Q: A tryptophan lies among several arginines at this site on an RCK C-terminal domain-containing protein from Xanthomonadales. How does the starting minibinder meet it?

Target: MTGCASLGNPRSNERLGWVKAIIEGAAITDRATHPCVAPLGAGEITAHRWVVVGIPHGRYRRMHTVMLPDAITVAKGDRVLINTADCAVPLRRSE

Starting binder: PEAYLERVAREIDPDDFYDNYDIIRRYVRRSGDRRLRRRLRERLEDFGFTEGQLEELLAPFPGQ

Modelled complex:
Amino acid sequence: MTGCASLGNPRSNERLGWVKAIIEGAAITDRATHPCVAPLGAGEITAHRWVVVGIPHGRYRRMHTVMLPDAITVAKGDRVLINTADCAVPLRRSE
Amino acid sequence: PEAYLERVAREIDPDDFYDNYDIIRRYVRRSGDRRLRRRLRERLEDFGFTEGQLEELLAPFPGQ
């Protein structure tokens, strides 16, 4: 049994951001515009809460809507780590 | 202007920072205060700015 604790995930796309909002999956109305939401079925979307994360991009900020893992609690303004290239990488608290 | 930047470094949240980006950048470029620049850098690192973004914002005065 190998690879279960691998740190080989691509952390090069991991970005630090801040929690802008926490929303229920059922409240997401424009699912197709959110890359991490769009490929999922409605049942999976509504089974989870979601986090809107702000990421600096020079003079602009970009927002990413990502799934909130059940075991993680966050509040608006908290610092979090997300992978902007891979929706399967779960959000983590930065602290 | 330095008092404003001290307040920014101490307490601004990232959304307010972006709402005021242009004026903050203008004041930073006029300031020679190294301690203030260090504090601003630390605050912005907490927002997730990259080193390249910080270097552009916190560039020293023209003609340093």

A: Binder Pro14, Asp15 and Tyr18, on helix 2, gather around that tryptophan, target Trp18. All structures and binding changes here are computed, with no measurement to confirm them. Each trial edits the template, the best binder so far.

Q: Do tyrosine 18 to threonine, aspartate 19 to glutamine and glutamate 45 to valine improve recognition of the target?

A: No, predicted recognition worsens. In the template, Tyr18 lies against target Trp18, Pro56 and Arg59 through Arg61, Asp19 forms a salt bridge with target Arg61, and Glu45 grazes target Leu16. The variant cannot be placed reliably, but losing the ring and the bridge plausibly hurts.

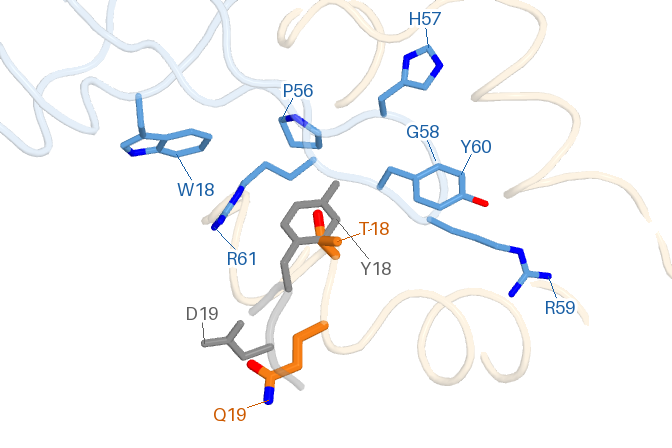
Tyrosine 18 to threonine and aspartate 19 to glutamine near target Trp18 and Arg61, with old side chains gray, new ones orange and target residues blue. The close-ups each come from a single predicted structure, whose polar contacts are dashed; a bond that most other predictions lack is treated as absent in the text.

Q: Do proline 14 to phenylalanine and glycine 48 to methionine leave affinity intact?

A: No, predicted affinity drops. Binder Pro14 rests on target Trp18, and the binder's Gly48 backbone hydrogen-bonds to target Arg15. Larger residues may not fit, though their contacts are uncertain.

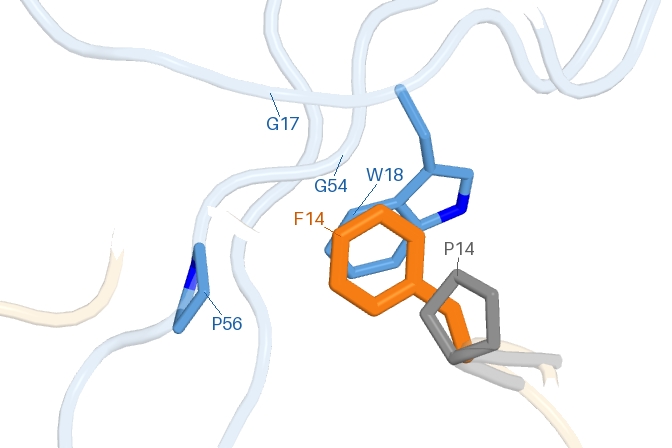
Proline 14 to phenylalanine, overlaid on the template's pose, near target Trp18 and Pro56.

Q: What about proline 1 to methionine, aspartate 33 to serine, arginine 34 to proline and glutamine 53 to glutamate? Worth it?

A: Not for binding; about the same is expected, so the template stays. Only position 53 keeps steady contact, shifting its hydrogen bond from the target backbone at Pro56 to Gly58, perhaps an even trade.

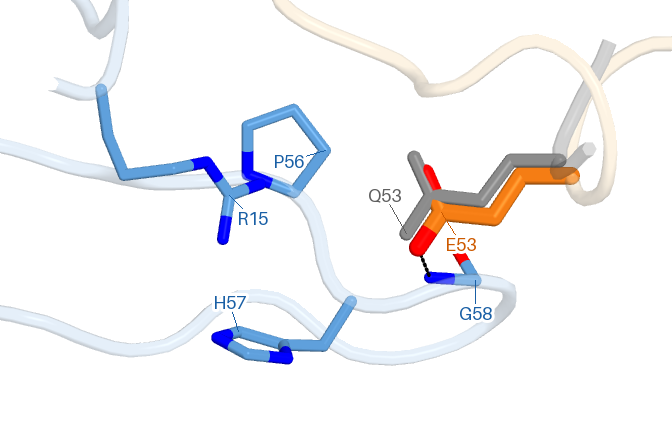
Glutamine 53 to glutamate near target Pro56, His57 and Gly58.

Q: Is the variant with aspartate 15 to serine and tyrosine 21 to isoleucine a poorer binder than the template?

A: Yes, it is predicted to be poorer. Binder Asp15 hydrogen-bonds to target Trp18 and pairs with its positive neighbours Lys20 and Arg61, while binder Tyr21 leans on target Arg59. The new arrangement is unclear, but neutral serine cannot replace those salt bridges.

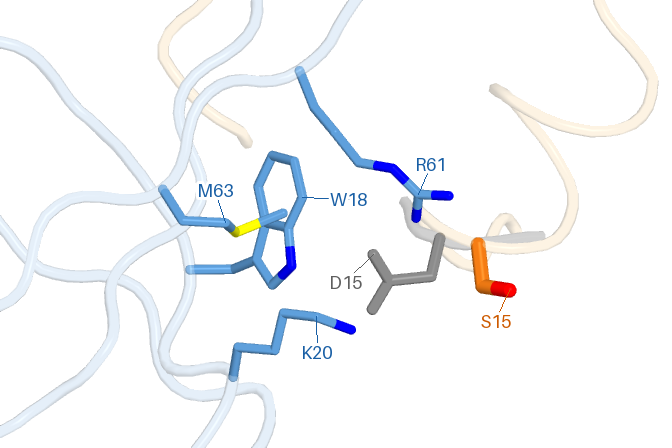
Aspartate 15 to serine, overlaid on the template's pose, near target Trp18, Lys20 and Arg61.

Q: With aspartate 15 to tryptophan, tyrosine 21 to tryptophan, arginine 25 to aspartate and phenylalanine 47 to tyrosine, is binding kept, gained or lost?

A: A loss is expected. Binder Asp15's charge disappears again, and larger rings may crowd target Arg59 or Trp18. Binder Arg25 has no lasting contact to lose. Without a dependable placement, the cause stays open.

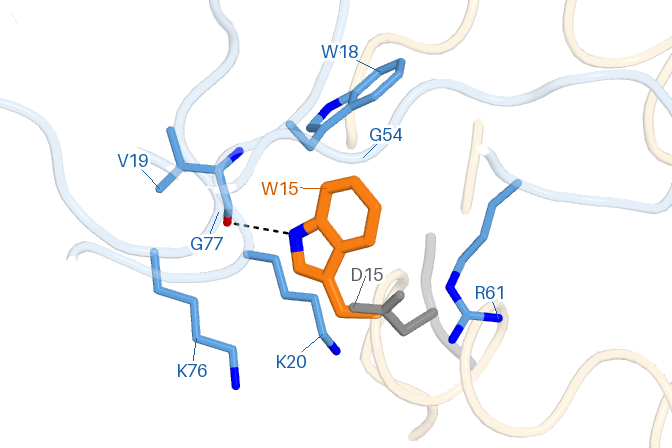
Aspartate 15 to tryptophan near target Trp18, Lys20 and Arg61.

Q: Do glutamate 45 to lysine and phenylalanine 47 to valine improve recognition?

A: No, modelled recognition worsens. Both original residues only brush the target, around Leu16, and the variant's position is unresolved, so contacts do not explain this.

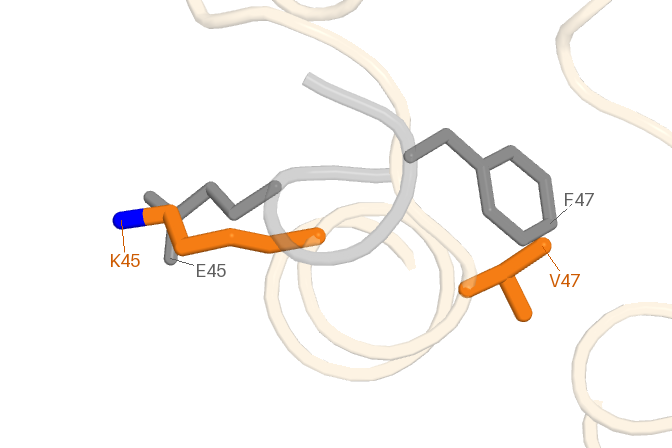
Glutamate 45 to lysine and phenylalanine 47 to valine, overlaid on the template's pose, with no target residue close enough to draw.

Q: Do aspartate 46 to serine and glutamine 53 to aspartate leave affinity intact?

A: Predicted affinity actually increases, and both edits enter the template. Binder Ser46 skims target Leu16 and Arg79, as aspartate does. Binder Asp53 hydrogen-bonds to the target backbone at Gly58 instead of Pro56. Glutamate makes that switch too, without a gain, so this bond alone is an incomplete explanation.

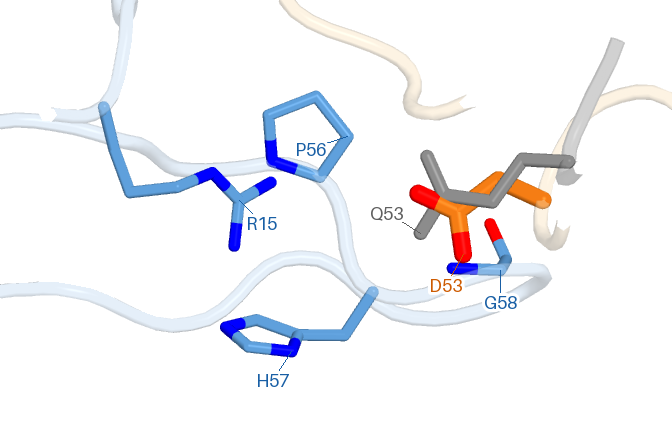
Glutamine 53 to aspartate near target Arg15, Pro56 and Gly58.

Q: Are phenylalanine 47 to leucine and glycine 48 to methionine worth making?

A: Probably not; binding is predicted to fall sharply. Both original residues lightly touch target Leu16 and Pro56, and no trustworthy new contacts emerge. The binder's loop may need glycine's flexibility.

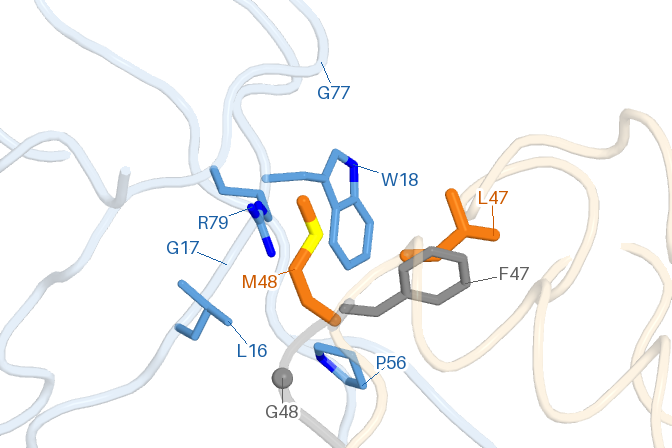
Phenylalanine 47 to leucine and glycine 48 to methionine near target Leu16, Trp18 and Pro56.

Q: Do proline 14 to isoleucine, aspartate 15 to tyrosine and aspartate 22 to glutamine make a poorer binder?

A: Yes, a far poorer one in the prediction. Binder Asp22 has no stable contact, so disturbing Pro14 and Asp15 beside target Trp18 is the likelier cause, although the variant's geometry is uncertain.

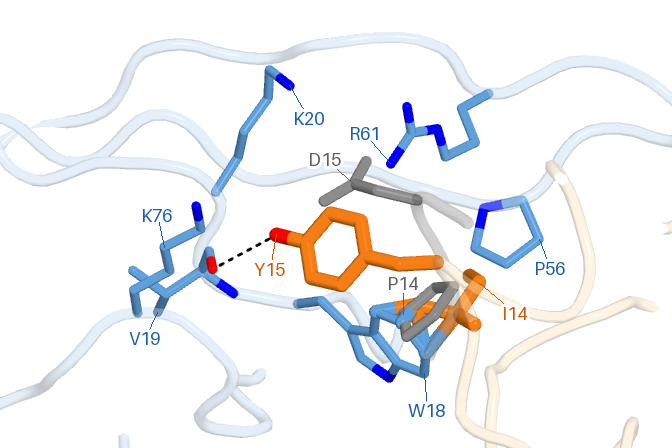
Proline 14 to isoleucine and aspartate 15 to tyrosine near target Trp18 and Lys20.

Q: Should aspartate 15 to proline with tyrosine 18 to phenylalanine keep, gain or lose binding?

A: A large loss is predicted. The edits remove binder Asp15's salt bridges and the Tyr18 hydroxyl, the likely partner of the target backbone at Gly58 and Tyr60. Proline may also distort helix 2, but no reliable complex emerges to show it.

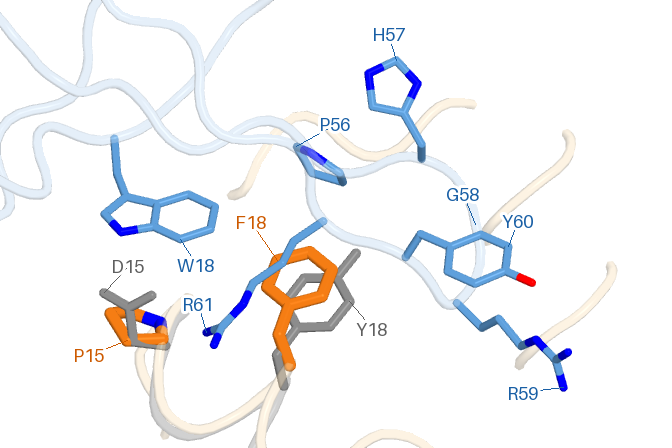
Aspartate 15 to proline and tyrosine 18 to phenylalanine near target Trp18, Tyr60 and Arg61.

Q: Do aspartate 15 to arginine, aspartate 19 to asparagine and serine 46 to lysine improve recognition?

A: No, computed recognition worsens greatly. Both acids that pair with target Arg61 vanish, and added positive charges may repel target Lys20, Arg61 and Arg79. Where this variant sits is unclear.

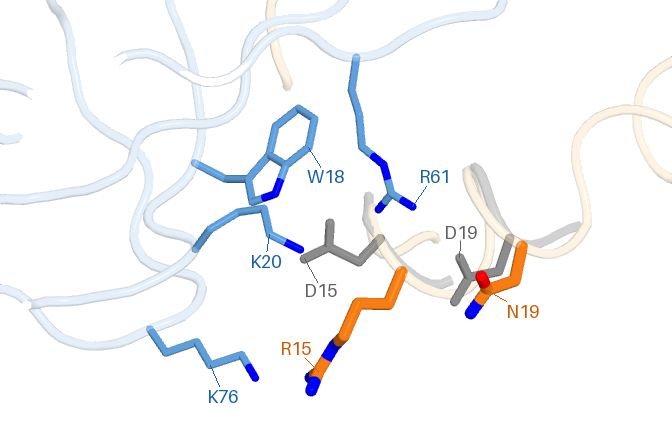
Aspartate 15 to arginine and aspartate 19 to asparagine, overlaid on the template's pose, near target Lys20 and Arg61.

Q: Does affinity survive proline 14 to tyrosine and serine 46 to valine?

A: No, predicted affinity drops steeply. Binder Ser46 hardly reaches the target, so replacing compact Pro14 against target Trp18 is the stronger suspect, though the new contacts are unknown.

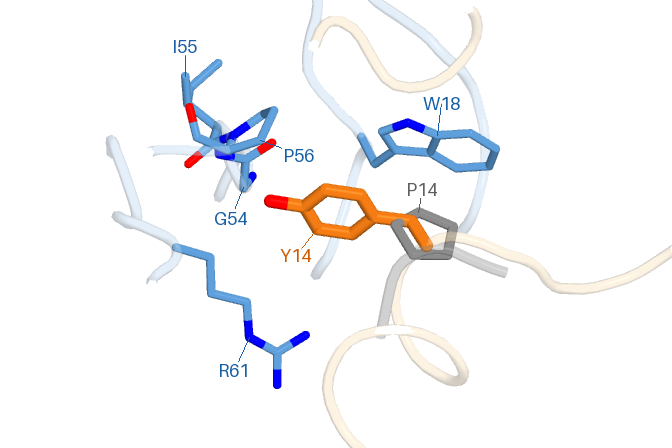
Proline 14 to tyrosine near target Trp18 and Pro56.

Q: How about aspartate 22 to proline and phenylalanine 61 to alanine? Worth it?

A: Probably, yes. A gain in binding is predicted, and both join the template. Neither position steadily touches the target before or after. However, binder Ser46 gains a hydrogen bond to target Arg79, and binder Phe47 settles against target Trp18 and Arg79, suggesting an indirect effect.

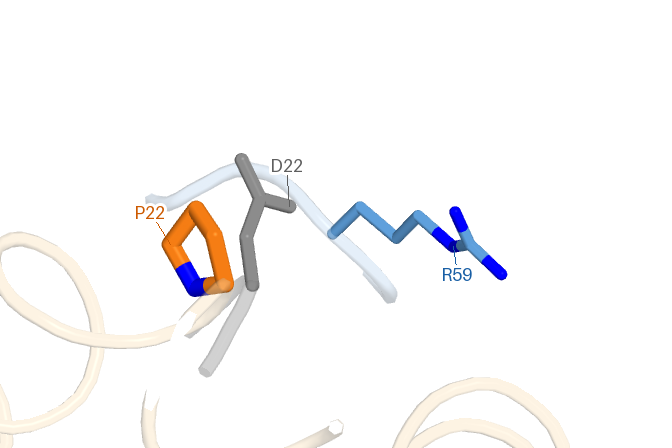
Aspartate 22 to proline near target Arg59.

Q: Is the variant with tyrosine 18 to phenylalanine and serine 31 to threonine poorer than the template?

A: Yes, it is modelled as a poorer binder. Its Phe18 adds contact with target Trp18 and Pro56 but loses the hydrogen bonds to the target's Gly58 and Tyr60 backbone. Position 31 stays off the interface. Binder Ser46 also loses its bond to target Arg79, while binder Gly48 gains one to target Arg15. The losses may outweigh the gains.

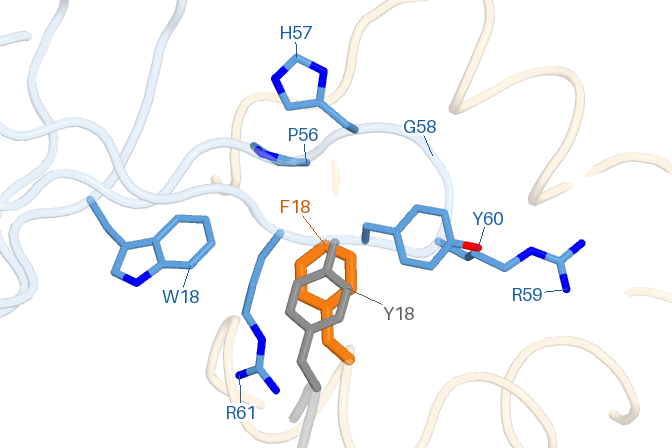
Tyrosine 18 to phenylalanine near target Gly58 and Tyr60.

Q: If tyrosine 18 to phenylalanine and serine 31 to threonine come with threonine 50 to isoleucine and leucine 57 to phenylalanine, is binding kept, gained or lost?

A: A gain is expected, and all four carry forward. Binder Phe18 makes the same contacts as in the previous trial, and the reversal traces to the added pair. Contacts do not show why: binder position 50 still only grazes target Arg15, and position 57 loses its hold on target Gly58 and Arg59.

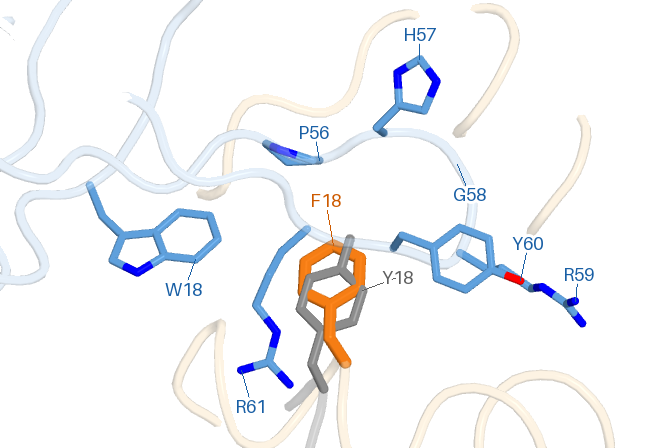
Tyrosine 18 to phenylalanine near target Trp18, Pro56 and Arg59.

Q: Do proline 1 to serine, glutamate 56 to isoleucine and leucine 58 to phenylalanine improve recognition?

A: Yes, predicted recognition improves, and all three are kept. Binder Ile56 newly brushes target Gly58 and Arg59, while the other two make no lasting contact. Binder Ser46 regains its bond to target Arg79, and binder Asp53 trades packing against target Gly58 for a salt bridge with target Arg15, which may account for the gain.

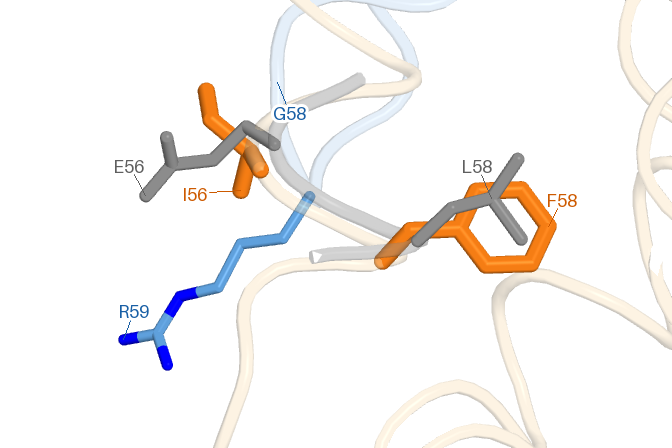
Glutamate 56 to isoleucine and leucine 58 to phenylalanine near target Gly58 and Arg59.

Q: Which design is best overall?

A: That one, predicted to bind far better than the start: SEAYLERVAREIDPDDFFDNYPIIRRYVRRTGDRRLRRRLRERLESFGFIEGDLEIFFAPAPGQ

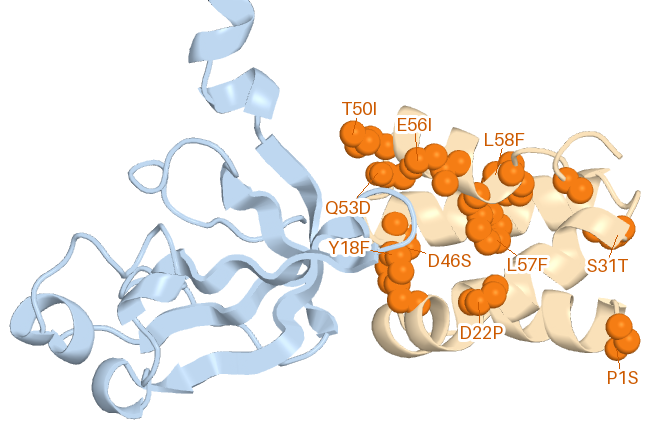
The final complex, with the target pale blue, the binder pale orange and side chains that differ from the start as orange spheres.

Q: What does this target want from a binder?

A: The predictions favor a helix with compact Pro14 against target Trp18, acidic Asp15 facing target Lys20 and Arg61, and acidic Asp19 sharing that arginine. An aromatic ring at binder position 18 covers target Trp18, Pro56 and Arg59 through Arg61, with binder Tyr21 alongside on Arg59. Phenylalanine at 18 comes out ahead only when the edits at 50 and 57 accompany it.

Further along, they favor small, polar Ser46 at target Arg79, Phe49 on target Pro56, and Gly48, Ile50 and acidic Asp53 around target Arg15. They disfavor variants that remove the acids at 15 or 19, add positive charge near this basic surface, enlarge positions 14 or 48, or replace Phe47. Because every trial combines edits, each single-position preference remains an inference.